Nanobody substitutions against a Pseudomonadota ferredoxin

Target ferredoxin: MAVLSEVKMQSNPPTLITDGAGVEALCQSCGVCCSTFRISFYWGETTAAEGGFVPVELTEQMNLYRSCMKGSSQSKPRCIALAGNLGESVTCTVYENRPSPCREYDVFDAQGELNPRCNQARAKHGFEPLNVRFVPKTTA

Starting nanobody, numbered sequentially like the target: EVQLVESGGGLVQTGDSLRLSCAASGSIESIHLLAWFRQAPGKQRELVARVTKKGTIGYADFAKVRFTISRDTAKQTVYLQMSSLRPEDTAVYYCAVFDHDDDYWGQGTQVTVSS

A model of the two together, with the target as the first chain:
Amino acid sequence: MAVLSEVKMQSNPPTLITDGAGVEALCQSCGVCCSTFRISFYWGETTAAEGGFVPVELTEQMNLYRSCMKGSSQSKPRCIALAGNLGESVTCTVYENRPSPCREYDVFDAQGELNPRCNQARAKHGFEPLNVRFVPKTTA
Amino acid sequence: EVQLVESGGGLVQTGDSLRLSCAASGSIESIHLLAWFRQAPGKQRELVARVTKKGTIGYADFAKVRFTISRDTAKQTVYLQMSSLRPEDTAVYYCAVFDHDDDYWGQGTQVTVSS
């Protein structure tokens, strides 16, 4: 009897994400970071300062130098700009004007591996981990 | 965690140029904004220039023409090139970084511009 015939040769392969539009769609199917982390940043990124772009009315000042997105600095955080249902379909109502923590967040590292904070946050909200990798399209 | 060391300050004459450097040590991967601030005697600390991790730059109005912020990501260093210096630029210049939760500040470097 060949017992080795029961050994799985591989686990489920990751879903491949190949471009920025794919990364955006992934995050729009999730949204948990916007309901997990405090979103704080230098207040000069808001429209209260010349050259700022984050709508100041959606922020609150934390100290002399920092503001945060309303809703993100509380025991059960949820950014005021997050619309929709976590784990299903979400949007950021100020996507083009996001503060730097959101704009500068790297969903995938240089090796194409998912930022571990994504699945750590998903676990806190009771969601299954994402099984994804970033593999940019090759131009022929 | 993050330590910042400014250098390049000194005593210069009106019209001179000066380049400030800010070397960061420690992990900067969570940092999303790096900035130069300055504080003249008896005044509040004010923004001079800022740059994001991905390279978006902003300046205070007084700095737009005369000052240039830049960074060398390989060296974890941020620069402030100051030109056409004036006595009113006399201040302690601070490097600052902002991550998700914390602000980090250097000890500052003195710039003195004599007439």

All structures and outcomes here are computed predictions about the binding interface, not measurements.

Trial 1. R50N, in CDR2, makes the modelled interface deteriorate relative to the parent sequence, the best design so far. Arg50 lies against the target's Tyr42, and with asparagine the complex cannot be placed reliably. The short, neutral amide may lack the reach or charge that suits this spot.

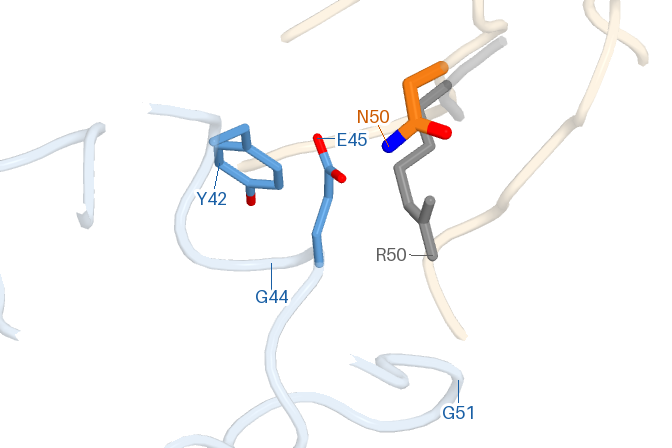
R50N near target Tyr42 and Glu45, with the old side chain gray, the new one orange and target residues blue. Only one of the repeated predictions is pictured each time, with dashes for its possible hydrogen bonds; some don't hold up in repeat predictions, and the text doesn't count them.

Trial 2. With K53V/D102Q, the modelled interface deteriorates. In CDR2, Lys53 hydrogen-bonds to target Glu104 and forms a salt bridge with target Asp106; in CDR3, Asp102 bonds through its backbone to target Arg66. The variant's binding position is uncertain. Valine cannot make a salt bridge, a plausible cost, but the two substitutions are not separated.

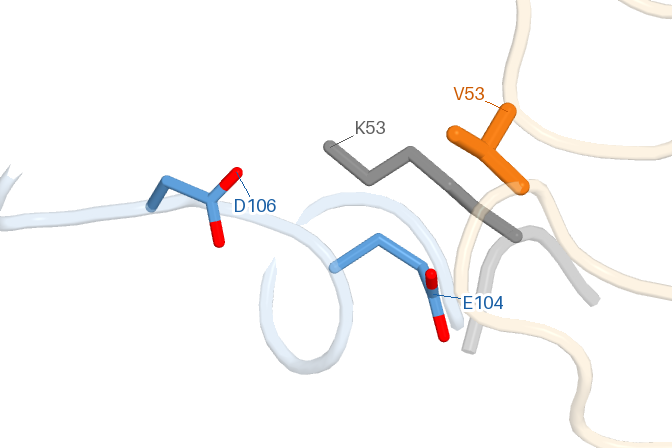
K53V with target Glu104 and Asp106.

Trial 3. K53D alone causes the modelled interface to deteriorate sharply. No dependable arrangement emerges, but aspartate would put a negative charge where lysine meets the target's acidic Glu104 and Asp106. Attraction probably turns into repulsion.

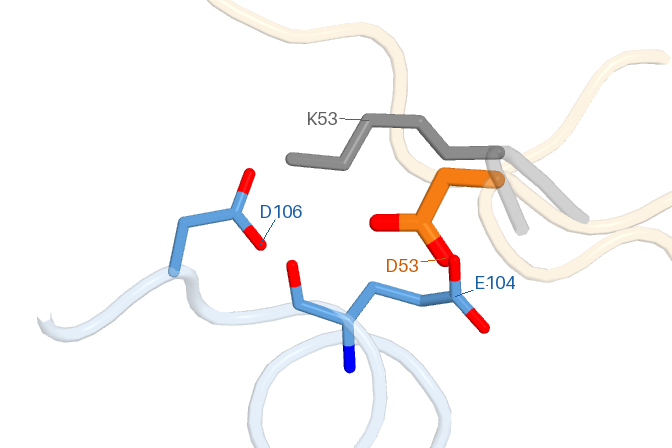
K53D laid onto the parent's pose, with target Glu104 and Asp106.

Trial 4. The modelled interface deteriorates greatly under L33R/K53N, and the docking becomes uncertain. Leu33 in CDR1 offers a nonpolar surface to target Tyr42, which a charged arginine may match poorly. Asn53 also gives up the charge that pairs with target Asp106. Either change could be responsible.

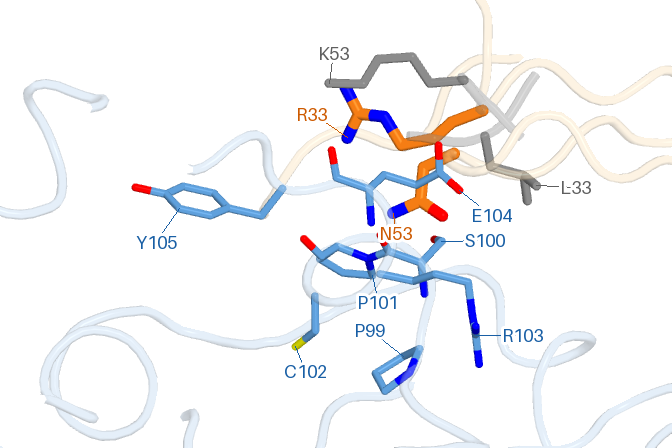
L33R/K53N laid onto the parent's pose, with target Pro99 through Tyr105.

Trial 5. After H32S, in CDR1, the modelled interface deteriorates. His32 nestles among the target's Phe41, Ser100, Pro101 and Glu104 and hydrogen-bonds to that serine. The variant has no well-defined placement. Serine remains polar but is probably too small to cover what the ring covers.

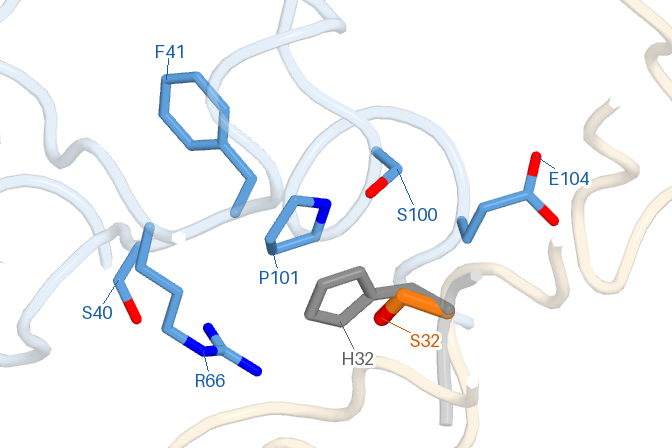
H32S with target Phe41, Ser100, Pro101 and Glu104.

Trial 6. F98I, in CDR3, makes the modelled interface deteriorate severely. Phe98 rests against two target aromatics, Tyr42 and Tyr65, whereas the isoleucine variant cannot be positioned with confidence. Both side chains are hydrophobic, so the site seems to need the breadth of a flat ring.

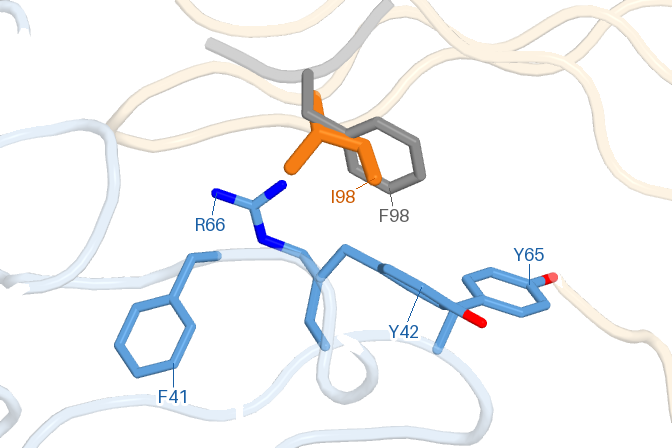
F98I with target Phe41, Tyr42, Tyr65 and Arg66.

Trial 7. With F98W, the modelled interface improves. Tryptophan keeps the contact with target Tyr42, gives up Tyr65 and reaches the target's Phe41 and Arg66. Its larger ring system likely covers this strand surface more fully, consistent with the preference for a broad aromatic suggested by isoleucine. Trp98 joins the parent sequence.

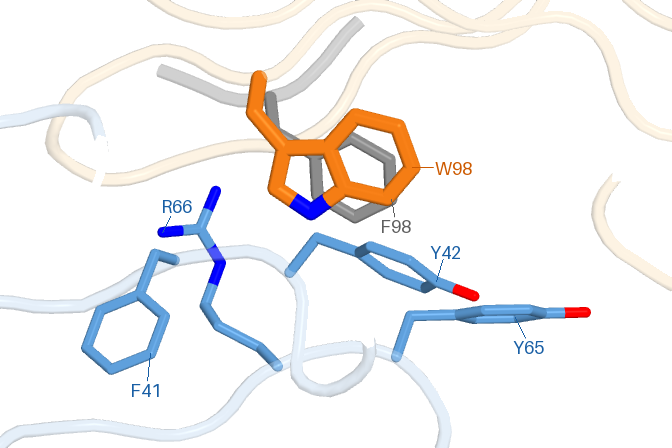
F98W with target Phe41, Tyr42, Tyr65 and Arg66.

Trial 8. H32S returns, now alongside Trp98, and the modelled interface again deteriorates. This time the complex can be placed, and Ser32 makes no consistent contact with the target. Losing the histidine's contacts with target Phe41, Ser100, Pro101 and Glu104 supports the idea that serine is too small.

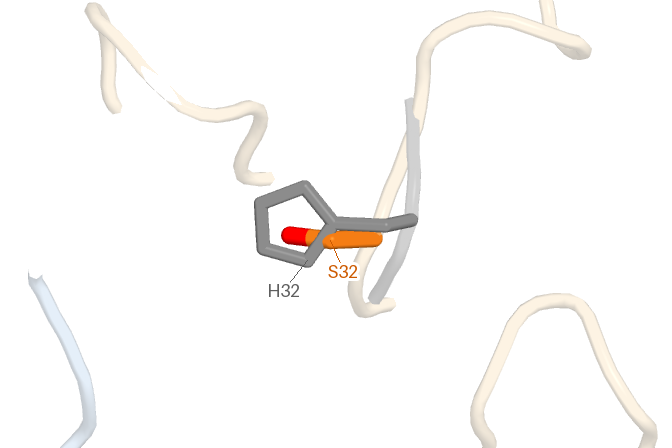
H32S with the old binder laid onto the new pose, and no target residue close enough to be drawn.

Trial 9. W98E/H100K, both in CDR3, leads the modelled interface to deteriorate heavily. Trp98 covers target Phe41, Tyr42 and Arg66, while His100 touches target Phe37 and Arg38 and makes backbone hydrogen bonds to Ser40 and Arg66. The variant finds no reliable orientation. Glutamate removes the aromatic surface and lysine brings positive charge near target arginines; both may hurt.

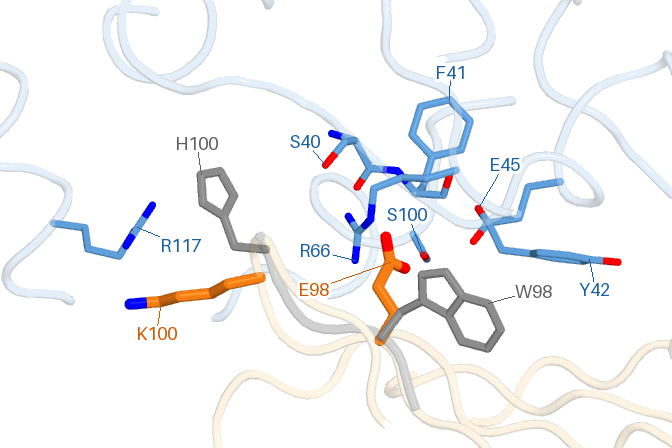
W98E/H100K laid onto the parent's pose, with target Ser40, Phe41, Tyr42, Arg66 and Arg117.

Trial 10. The modelled interface deteriorates markedly with T52R/K53N, in CDR2. Thr52 hydrogen-bonds to target Glu104 at close range, and Lys53 pairs with target Asp106; the variant's contacts cannot be trusted. Arginine may be too bulky to replace threonine, despite its complementary charge. However, every variant lacking Lys53 has fared worse, so Asn53 could equally be the cause.

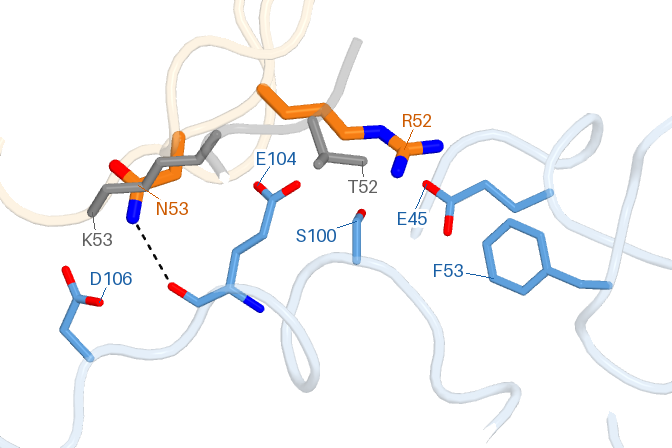
T52R/K53N with target Glu45, Ser100, Glu104 and Asp106.

Trial 11. K54H, also in CDR2, improves the modelled interface. Like lysine, histidine leans on target Glu104 and bonds to it through the binder's backbone. It adds a hydrogen bond to that glutamate's backbone and trades the salt bridge with target Asp106 for a hydrogen bond. With Lys53 supplying charge next door, a compact polar ring may be the better fit. His54 is carried forward.

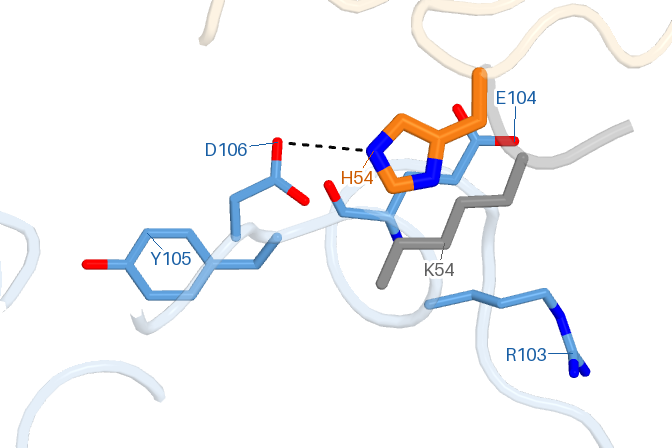
K54H with target Arg103, Glu104, Tyr105 and Asp106.

Trial 12. On introducing D103N, in CDR3, the modelled interface deteriorates steeply. Asp103 forms a salt bridge with target Arg66, and with asparagine the placement becomes unreliable. The two side chains are nearly the same size, which points to the negative charge as the important feature.

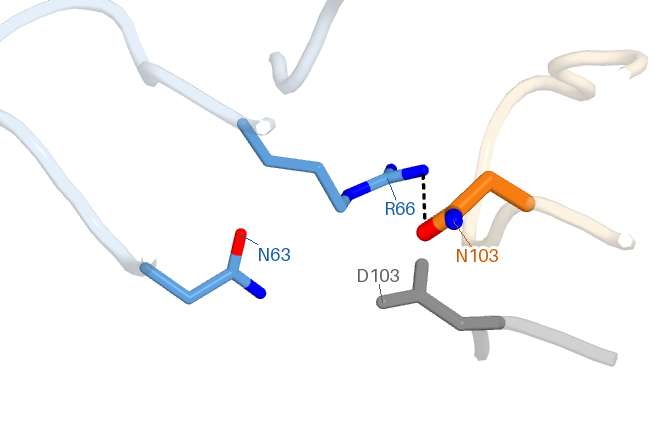
D103N with target Asn63 and Arg66.

Trial 13. R50F makes the modelled interface deteriorate. In the current parent sequence, Arg50 both touches target Tyr42 and forms a salt bridge with target Glu45. Phenylalanine preserves only the tyrosine contact. Together with the asparagine result, this suggests that the position benefits from a long, positively charged side chain, and that packing alone is insufficient.

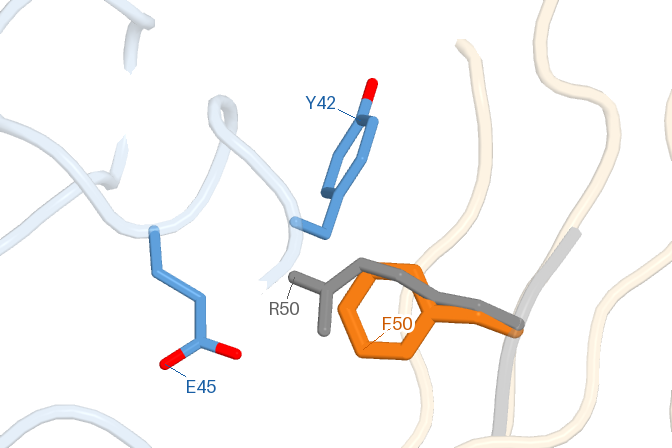
R50F with target Tyr42 and Glu45.

Trial 14. Under D103K, the modelled interface deteriorates drastically, leaving no trustworthy complex. The salt-bridge partner of target Arg66 becomes a like charge that would be expected to repel it. Since neutral asparagine is also very costly, losing the acid may be enough to explain the result.

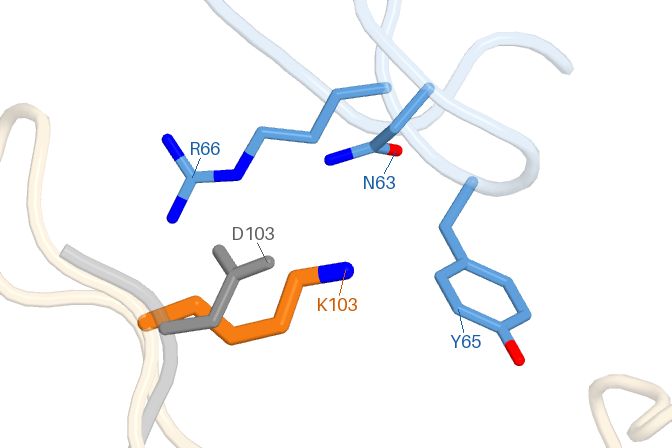
D103K laid onto the parent's pose, with target Asn63, Tyr65 and Arg66.

Trial 15. With H54K/H100N, the modelled interface deteriorates. Lys54 regains its salt bridge to target Asp106 but loses the bond to the backbone of Glu104. Asn100 keeps a backbone bond to target Ser40 and adds one to Arg66, while dropping the contacts His100 now makes with target Arg117. The binder's framework Phe37 also parts from target Tyr65. Undoing the gain of trial 11 probably contributes, leaving asparagine's own effect unclear.

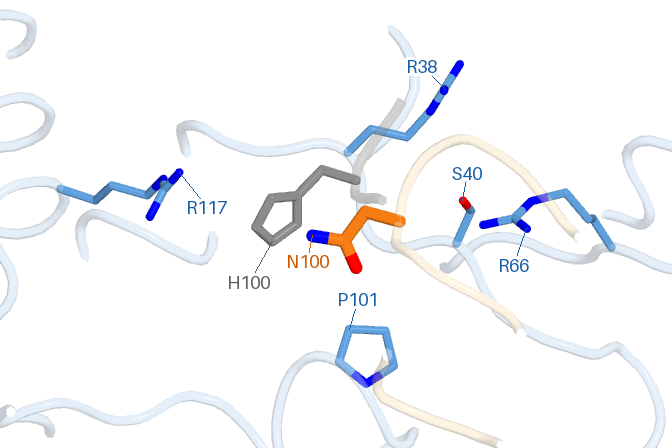
H100N with target Arg38, Ser40, Arg66, Pro101 and Arg117.

Trial 16. With H100I/D101Y, in CDR3, the modelled interface improves. Ile100 leaves target Arg117 and settles against the target's Phe37, Arg38, Ile39 and Pro101, with backbone bonds to Ser40 and Arg66. Tyr101 replaces a salt bridge to target Arg38 with packing and a backbone hydrogen bond. Better coverage of this partly nonpolar patch seems to outweigh the lost ion pair and a lost contact between Trp98 and target Arg66. Neither substitution can be credited alone, and both are kept.

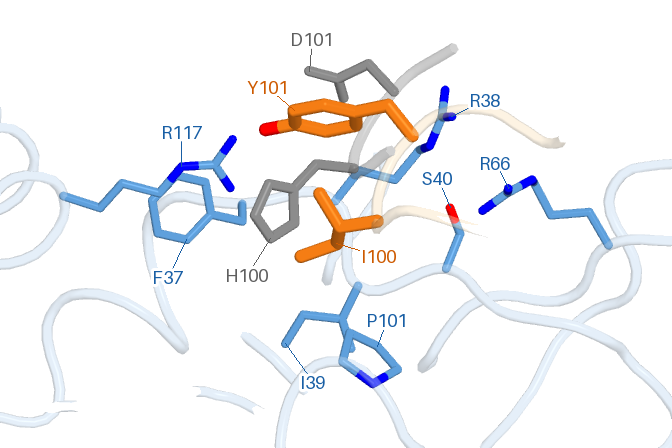
H100I/D101Y with target Phe37, Arg38, Ile39, Ser40, Arg66, Pro101 and Arg117.

The best design combines K54H/F98W/H100I/D101Y. Its modelled interface is confidently placed and improves greatly on the starting one.

Final nanobody: EVQLVESGGGLVQTGDSLRLSCAASGSIESIHLLAWFRQAPGKQRELVARVTKHGTIGYADFAKVRFTISRDTAKQTVYLQMSSLRPEDTAVYYCAVWDIYDDYWGQGTQVTVSS

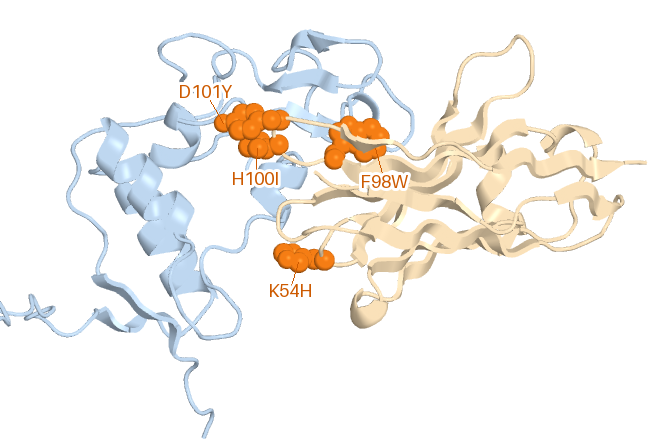
The final complex, with the target pale blue, the binder pale orange and side chains that differ from the start as orange spheres.

The predictions favor a binder that covers the target's aromatic surface at Phe41, Tyr42 and Tyr65. Position 98 wants a broad aromatic, with tryptophan the best tried, and position 32 does better with histidine than serine. The binder's Leu33 and framework Phe37, Arg45, Leu47 and Trp105 complete this coverage, though none is tested alone. Toward the target's Phe37 to Ile39 loop, the predictions favor hydrophobic Ile100 together with aromatic Tyr101, and CDR3 backbone bonds to target Ser40 and Arg66 are worth preserving.

Charge appears to matter at particular positions. The target's Glu104 and Asp106 are best met by small polar Thr52, positive Lys53 and hydrogen-bonding His54, while target Arg66 calls for an acid at binder position 103. Arginine is preferred at position 50, although its partners shift, ending as the backbones of target Gly44 and Gly51. The salt bridges from positions 54 and 101 can be traded for other contacts. The predictions argue against an acid at 53, a neutral amide or base at 103, an uncharged replacement at 50, and losing the ring at 32 or 98.